The target was a VCBS repeat-containing protein from a Verrucomicrobiota bacterium.

Target sequence: MQIKIFCVWLLVTVWSVEAESVKPVSIAKSDLVHAADGMPGELSCEKEINLGRGVKLAAKIEVTAKGNGTLTIGKLKVAVFDDHNDGAFYEDEMLKTDFVDIDGDGFLDLVLSGIICFTDEKGDKVVSREAFVCIYKYCGKQRFRKIYSSSDFDLEVR

Starting binder sequence: EKRSKSEIIRLIEVIAYYMDSFGLSDDELLSLLLKLVAEYASEDDRDELLAFIFYLLRRRRRRQ

Computed backbone of the complex, before any changes:
């Protein structure tokens, strides 16, 4: 009696501990605030992300007054706000940013998702829309490796 | 270049889950997932992965 109930309780406790250490995290556009020393219109957000297994990294989003912006986490830097005149832009101005453990290894990974709108040559009309998703696996030592992208559109910034 | 079936299944699940909020039609989501299978799946895994994609799309329709 007691042993079987105790074993079931231990299994539930173990599962609960693992789940708590790897809770998904999102960064929303509403998390952005006016940059303390920035030019008018500059926005930023810095959030500590618990990636799991005792690893915590700062995720920093920095947006210029022109609307171009990047996410930096560890050694990874990617464009997540895109207001450039390259014939494309993000439908909601920002890629959706989610940290989630995609393969069960106990580390949160990065999922970037959104809709990319492509314009005509003059930039007057959206001529097509493309679902976009890009996934980076956390590889330890503050490094992320791109393991999937739905498009050749390169987000990485130096 | 080619990836294991289990890895492709996980990518399909992640993509379907995180793209749900963008209001994609079934055809738009299918197109996205078929590109993944076309690029990374071995020929031996193709039919099973296609069956899995259609299962996910059927489940998605029941929620709508």
């Amino acid at each position: 009696m007691q042993i079987k109930i105790f074993c079931v309780w231990l299994l539930v406790t173990v599962w609960s501990v693992e789940a708590e250490s790897v809770k998904p995290v999102s960064i929303a556009k509403s998390d952005l605030v006016h940059a303390a020393d920035g030019m008018p219109g500059e926005l930023s957000c810095e959030k500590e992300i618990n990636l799991g297994r005792g690893v915590k990294l700062a995720a920093k989003i920095e947006v210029t007054a022109k609307g171009n912006g990047t996410l930096t986490i560890g050694k990874l830097k990617v464009a997540v706000f895109d207001d450039h005149n390259d014939g494309a832009f993000y439908e909601d101005e920002m890629l959706k940013t989610d940290f989630v453990d995609i393969d069960g290894d106990g580390f949160l990974d990065l999922v970037l998702s959104g809709i990319i709108c492509f314009t005509d040559e003059k930039g007057d009309k959206v001529v097509s829309r493309e679902a976009f998703v890009c996934i980076y696996k956390y590889c330890g030592k503050q490094r992320f490796r791109k393991i999937y992208s739905s498009s050749d559109f390169d987000l990485e910034v130096r | 270049e080619k990836r294991s079936k289990s890895e492709i299944i996980r990518l399909i699940e992640v993509i379907a889950y995180y793209m749900d909020s963008f209001g994609l039609s079934d055809d738009e989501l299918l197109s996205l997932l078929l590109k993944l299978v076309a690029e990374y799946a071995s020929e031996d895994d193709r039919d099973e992965l296609l069956a899995f994609i259609f299962y996910l799309l059927r489940r998605r329709r029941r929620r709508q």

Nothing was measured at the bench: all structures and outcomes below were computed predictions.

## Candidate 1

The substitution p.Leu32Phe, in the binder's second helix, was computed to be strongly unfavorable against the starting design. Leucine had rested on target Val133, whereas phenylalanine met Ser150. Binder Met19 reached Val133, but binder Ile15, Tyr18 and Phe22 each lost a contact, suggesting that the rigid ring disturbed the surrounding fit.

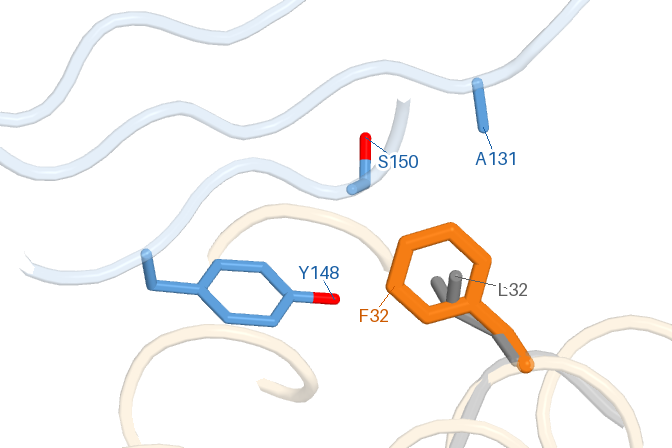
p.Leu32Phe near target Ala131, Tyr148 and Ser150, with the old binder overlaid on the new pose (old side chain gray, new orange, target blue). In every panel, a dashed line is a polar contact in that particular model; some don't hold up in repeat predictions, and the text doesn't count them.

## Candidate 2

With p.Phe22Glu, in the first helix, the binder was inferior by the score. Phenylalanine had covered target Lys96, Ser113, Gly114 and Ile115. Glutamate kept only the last two and brought its negative charge near target Asp92. Lost packing and repulsion probably outweighed a new hydrogen bond from binder Ser21 to target Lys96.

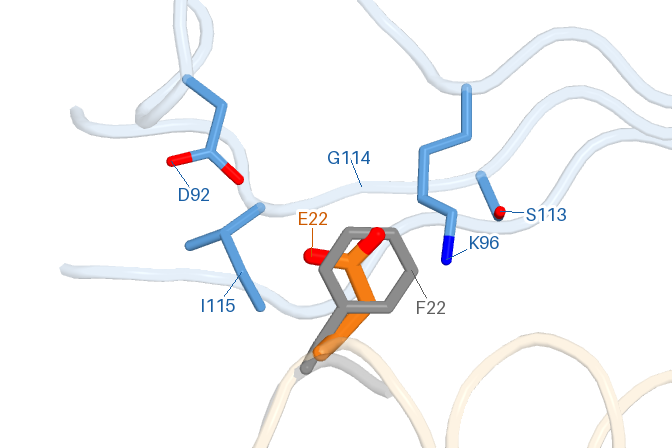
p.Phe22Glu with target Asp92, Lys96, Ser113, Gly114 and Ile115.

## Candidate 3

Together, p.Ile15Tyr, p.Tyr18Arg and p.Phe22Lys were computed to be highly unfavorable. The original first-helix residues had covered a largely nonpolar surface including target Val100, Val111, Ile115 and Val133. Two new charges and a larger ring may have suited it poorly, but the binder could not be placed reliably, and no single substitution could be blamed.

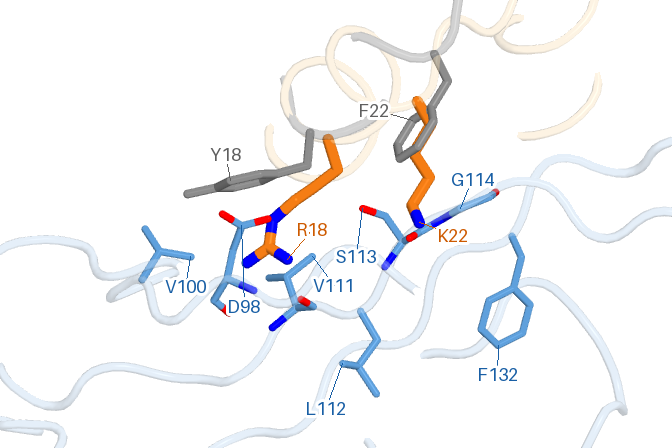
p.Tyr18Arg and p.Phe22Lys overlaid on the earlier pose, near target Asp98, Val100, Val111 and Ser113.

## Candidate 4

Near the binder's amino terminus, p.Arg3Gln proved inferior by the score. Both arginine and glutamine hydrogen-bonded to the backbone of target Ile147, so the contacts did not explain the decline.

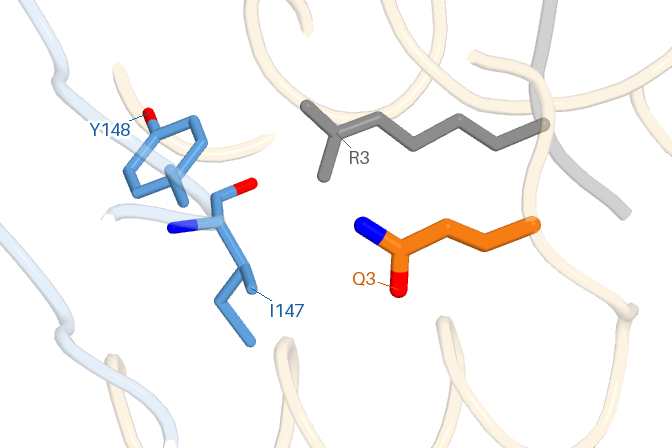
p.Arg3Gln beside target Ile147 and Tyr148.

## Candidate 5

The first-helix substitution p.Ile15His was far inferior by the score. Histidine kept isoleucine's contacts with target Val133 and Tyr148 and added a hydrogen bond to Tyr148, while binder Met19 replaced Leu32 against Val133. Burying a polar ring on this hydrophobic patch may have cost more than the bond returned.

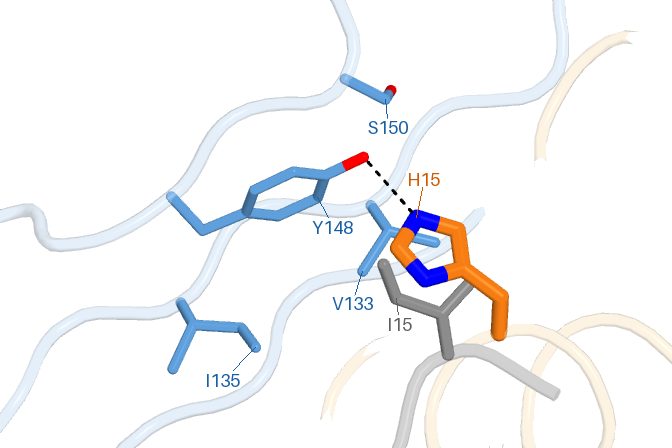
p.Ile15His among target Val133, Ile135, Tyr148 and Ser150.

## Candidate 6

Tried alone, p.Tyr18Arg was computed to be strongly unfavorable. Tyrosine had lain across target Asp98, Val100 and Val111. Arginine lost Val111 and formed no salt bridge with Asp98, despite their opposite charges. A flat ring probably covered the valines better than a flexible, charged chain.

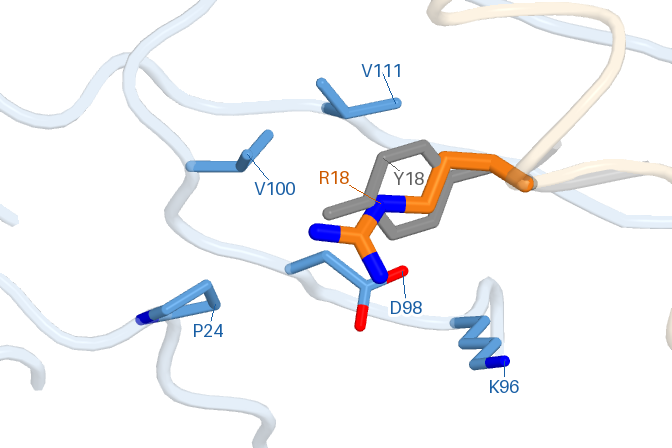
p.Tyr18Arg with target Lys96, Asp98, Val100 and Val111.

## Candidate 7

The binder carrying p.Arg3Tyr was superior by the score and replaced the starting design as the current lead. The loop residue kept its hydrogen bond to the backbone of target Ile147, and binder Tyr18 gained a backbone hydrogen bond with target Lys96. The ring may have settled better beside Ile147, although the contacts left the cause uncertain.

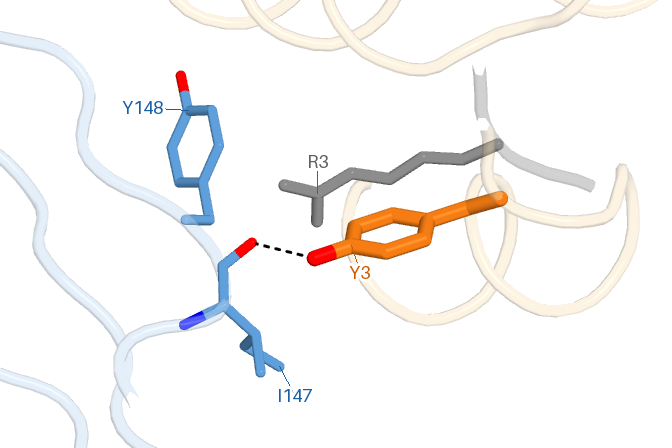
p.Arg3Tyr beside target Ile147 and Tyr148.

## Candidate 8

Adding p.Phe22Tyr left the score essentially unchanged, and it was not carried forward. Tyrosine preserved phenylalanine's packing and hydrogen-bonded to both the side chain and backbone of target Ser113, while binder Tyr18 lost its bond to target Lys96. The site appeared to accept a hydroxyl without rewarding it.

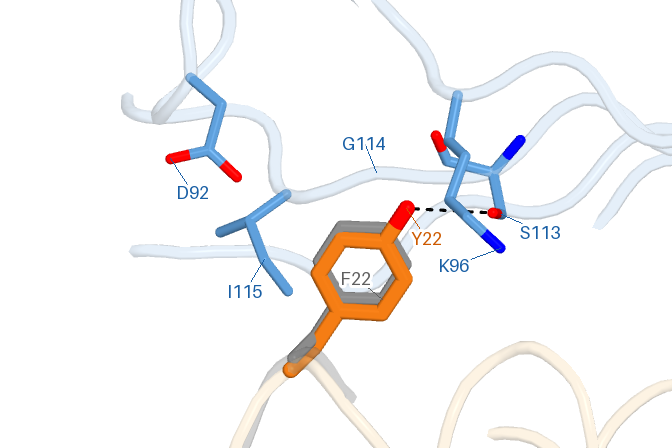
p.Phe22Tyr with target Lys96, Ser113, Gly114 and Ile115.

## Candidate 9

In the second helix, p.Leu36Ala was computed to be unfavorable. Alanine still touched target Tyr148, as leucine had, and binder Leu11 now reached that ring too. A lone methyl group nevertheless offered less hydrophobic surface, which may explain the loss.

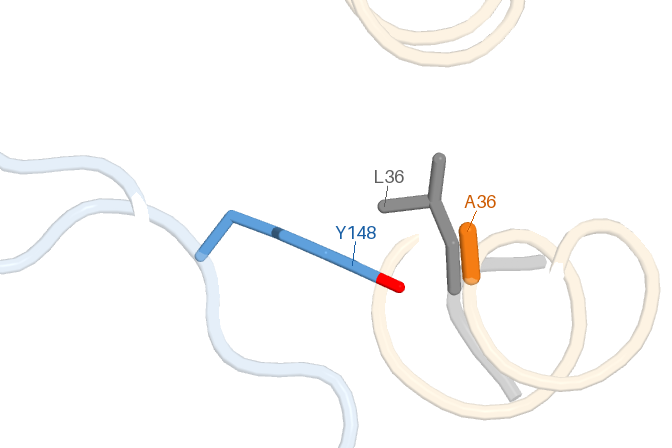
p.Leu36Ala against target Tyr148.

## Candidate 10

The neighboring substitution p.Lys35Trp was inferior to the current lead by the score. Lysine had formed a salt bridge with target Glu130, which tryptophan exchanged for packing on Tyr148 and Ser150. Binder Leu32 also left target Val133. The added bulk apparently did not repay these losses.

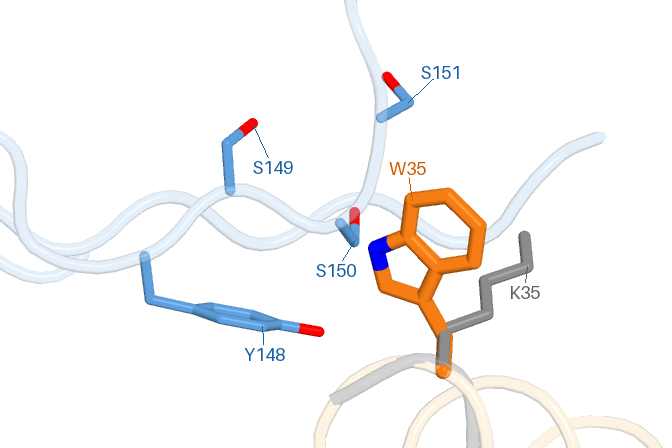
p.Lys35Trp near target Tyr148, Ser149, Ser150 and Ser151, with the old binder overlaid on the new pose.

## Candidate 11

At the amino-terminal loop, p.Tyr3Met was computed to be unfavorable. Tyrosine had hydrogen-bonded to the backbone of target Ile147, whereas methionine only grazed that residue. Hydrophobic character alone seemed insufficient here.

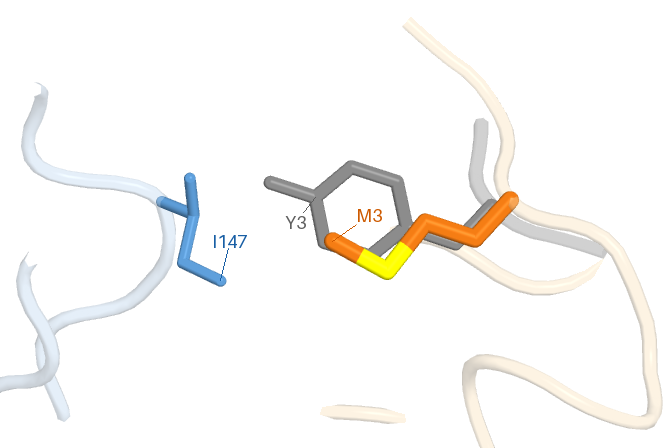
p.Tyr3Met beside target Ile147.

## Candidate 12

By the score, p.Met19Glu was far inferior. This first-helix methionine had nestled against target Ser113 and Ala131, and with glutamate no dependable binding arrangement emerged. The likely difficulty was stripping water from a carboxylate on an uncharged patch of strand.

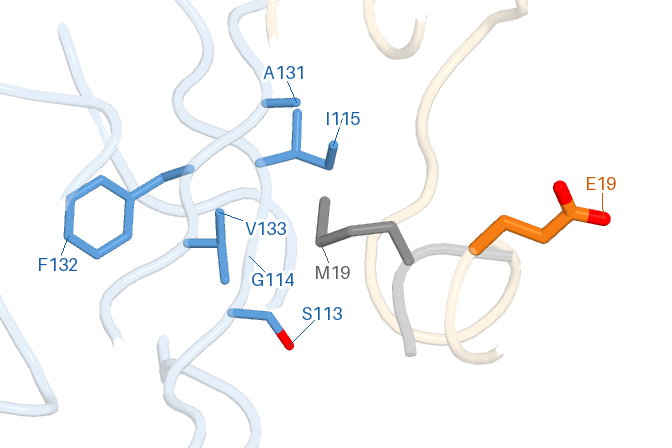
p.Met19Glu overlaid on the earlier pose, near target Ser113, Ala131, Phe132 and Val133.

## Candidate 13

The computed effect of p.Leu36Glu was strongly unfavorable. Leucine had leaned on target Tyr148, a natural partner for a hydrocarbon side chain. A charge plausibly spoiled that pairing, though the binder's position became too uncertain to assign new contacts.

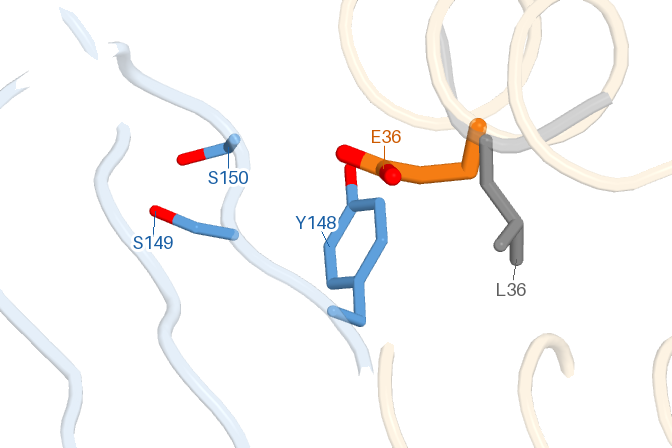
p.Leu36Glu overlaid on the earlier pose, near target Tyr148, Ser149 and Ser150.

## Candidate 14

At the same position, p.Leu36Tyr was far inferior by the score. Leucine's contact with target Tyr148 gave way to a complex that could not be modelled with confidence. Considered alongside alanine and glutamate, this suggested a pocket suited to a medium-sized nonpolar side chain.

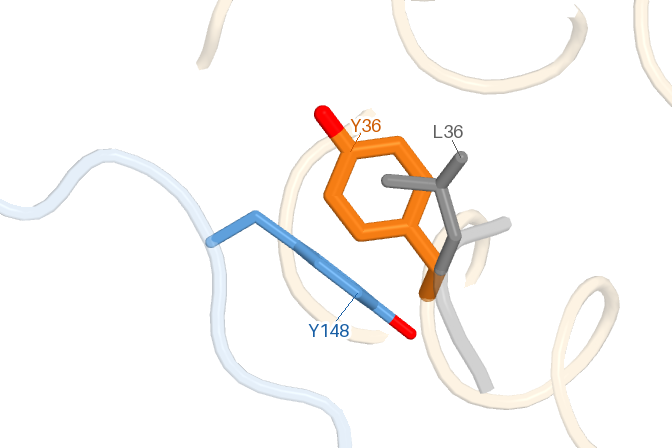
p.Leu36Tyr with target Tyr148.

## Candidate 15

Removing a side chain with p.Tyr3Gly was computed to be unfavorable. The hydrogen bond to target Ile147 disappeared, and glycine made no lasting contact. Tyrosine had probably helped tether this end of the binder.

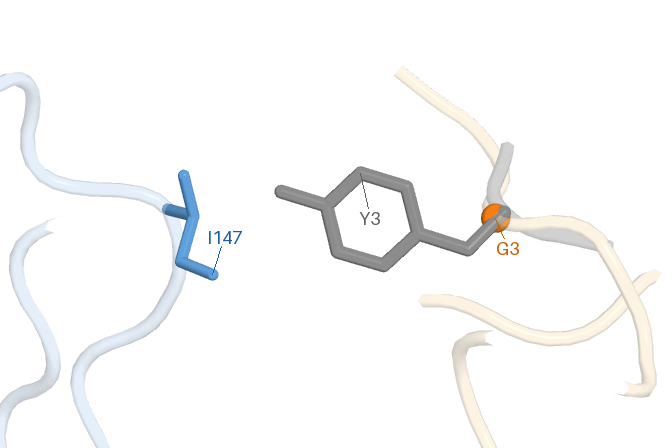
p.Tyr3Gly near target Ile147.

## Candidate 16

The combination of p.Phe22Tyr, p.Leu32Met and p.Tyr40Arg was superior by the score and became the current lead. The binder shifted on the target. Tyr22 hydrogen-bonded to target Ser113 and kept phenylalanine's packing except on Lys96. Met32 retained target Ala131, traded Val133 for Ser150 and made a backbone hydrogen bond with Tyr148. Arg40 gave up tyrosine's contact with target Tyr148.

Elsewhere, binder Leu11, Tyr18 and Met19 gained target Ile147, Val111 and Phe132, respectively, while binder Ile15 left target Val133. Since p.Phe22Tyr alone had been neutral and the other two were never isolated, the gain could be credited only to the set.

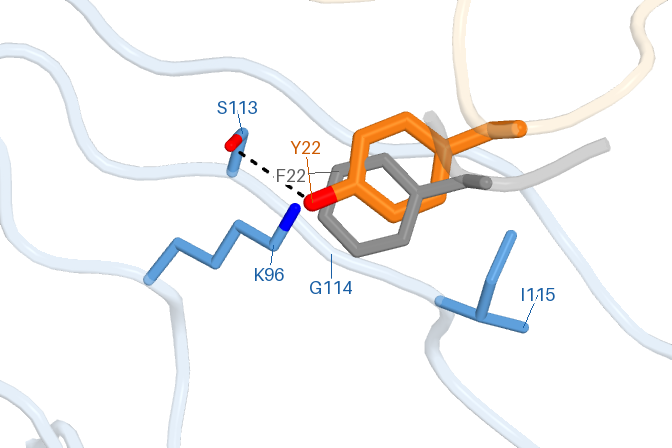
p.Phe22Tyr with target Lys96, Ser113, Gly114 and Ile115.

## Candidate 17

In the third helix, p.Arg59Phe was computed to be roughly neutral and was not retained. Neither residue held a persistent contact with the target, which probably explained why so different a side chain mattered so little.

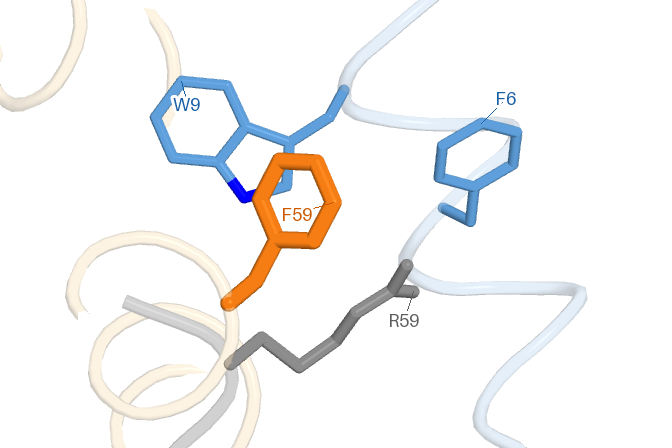
p.Arg59Phe with target Phe6 and Trp9.

## What the predictions favored

Candidate 16 was the best overall, superior to the start by the score and with a confidently predicted interface. It carried p.Arg3Tyr, p.Phe22Tyr, p.Leu32Met and p.Tyr40Arg.

Final binder sequence: EKYSKSEIIRLIEVIAYYMDSYGLSDDELLSMLLKLVAERASEDDRDELLAFIFYLLRRRRRRQ

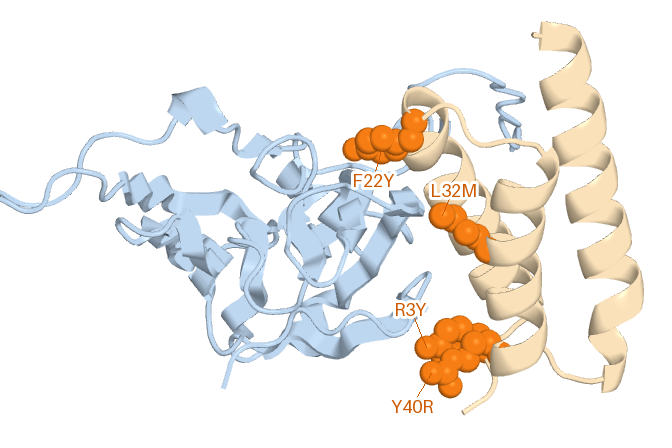
The final complex, with the target pale blue, the binder pale orange and side chains differing from the start as orange spheres.

The predictions favored a mostly hydrophobic binder face against the target's strands. On the first helix, this meant nonpolar Ile15 against target Tyr148, Met19 near target Val133, and aromatic rings at 18, over target Val100 and Val111, and at 22, over target Ser113 to Ile115. Binder Arg10, Leu11, Val14 and Leu24 also made contact but were never varied.

On the second helix, the predictions favored leucine at 36 against target Tyr148, lysine over tryptophan at 35, and an aliphatic chain at 32, either leucine or, within the combination, methionine. Tyrosine was the preferred residue at binder position 3, beside target Ile147.

The changes to avoid were charges at binder positions 18, 19, 22 and 36, histidine at 15, bulky rings at 32, 35 and 36, and truncation at 3 or 36. An extra hydrogen bond did not by itself improve predicted binding; matching the size and nonpolar character of each site appeared to matter more.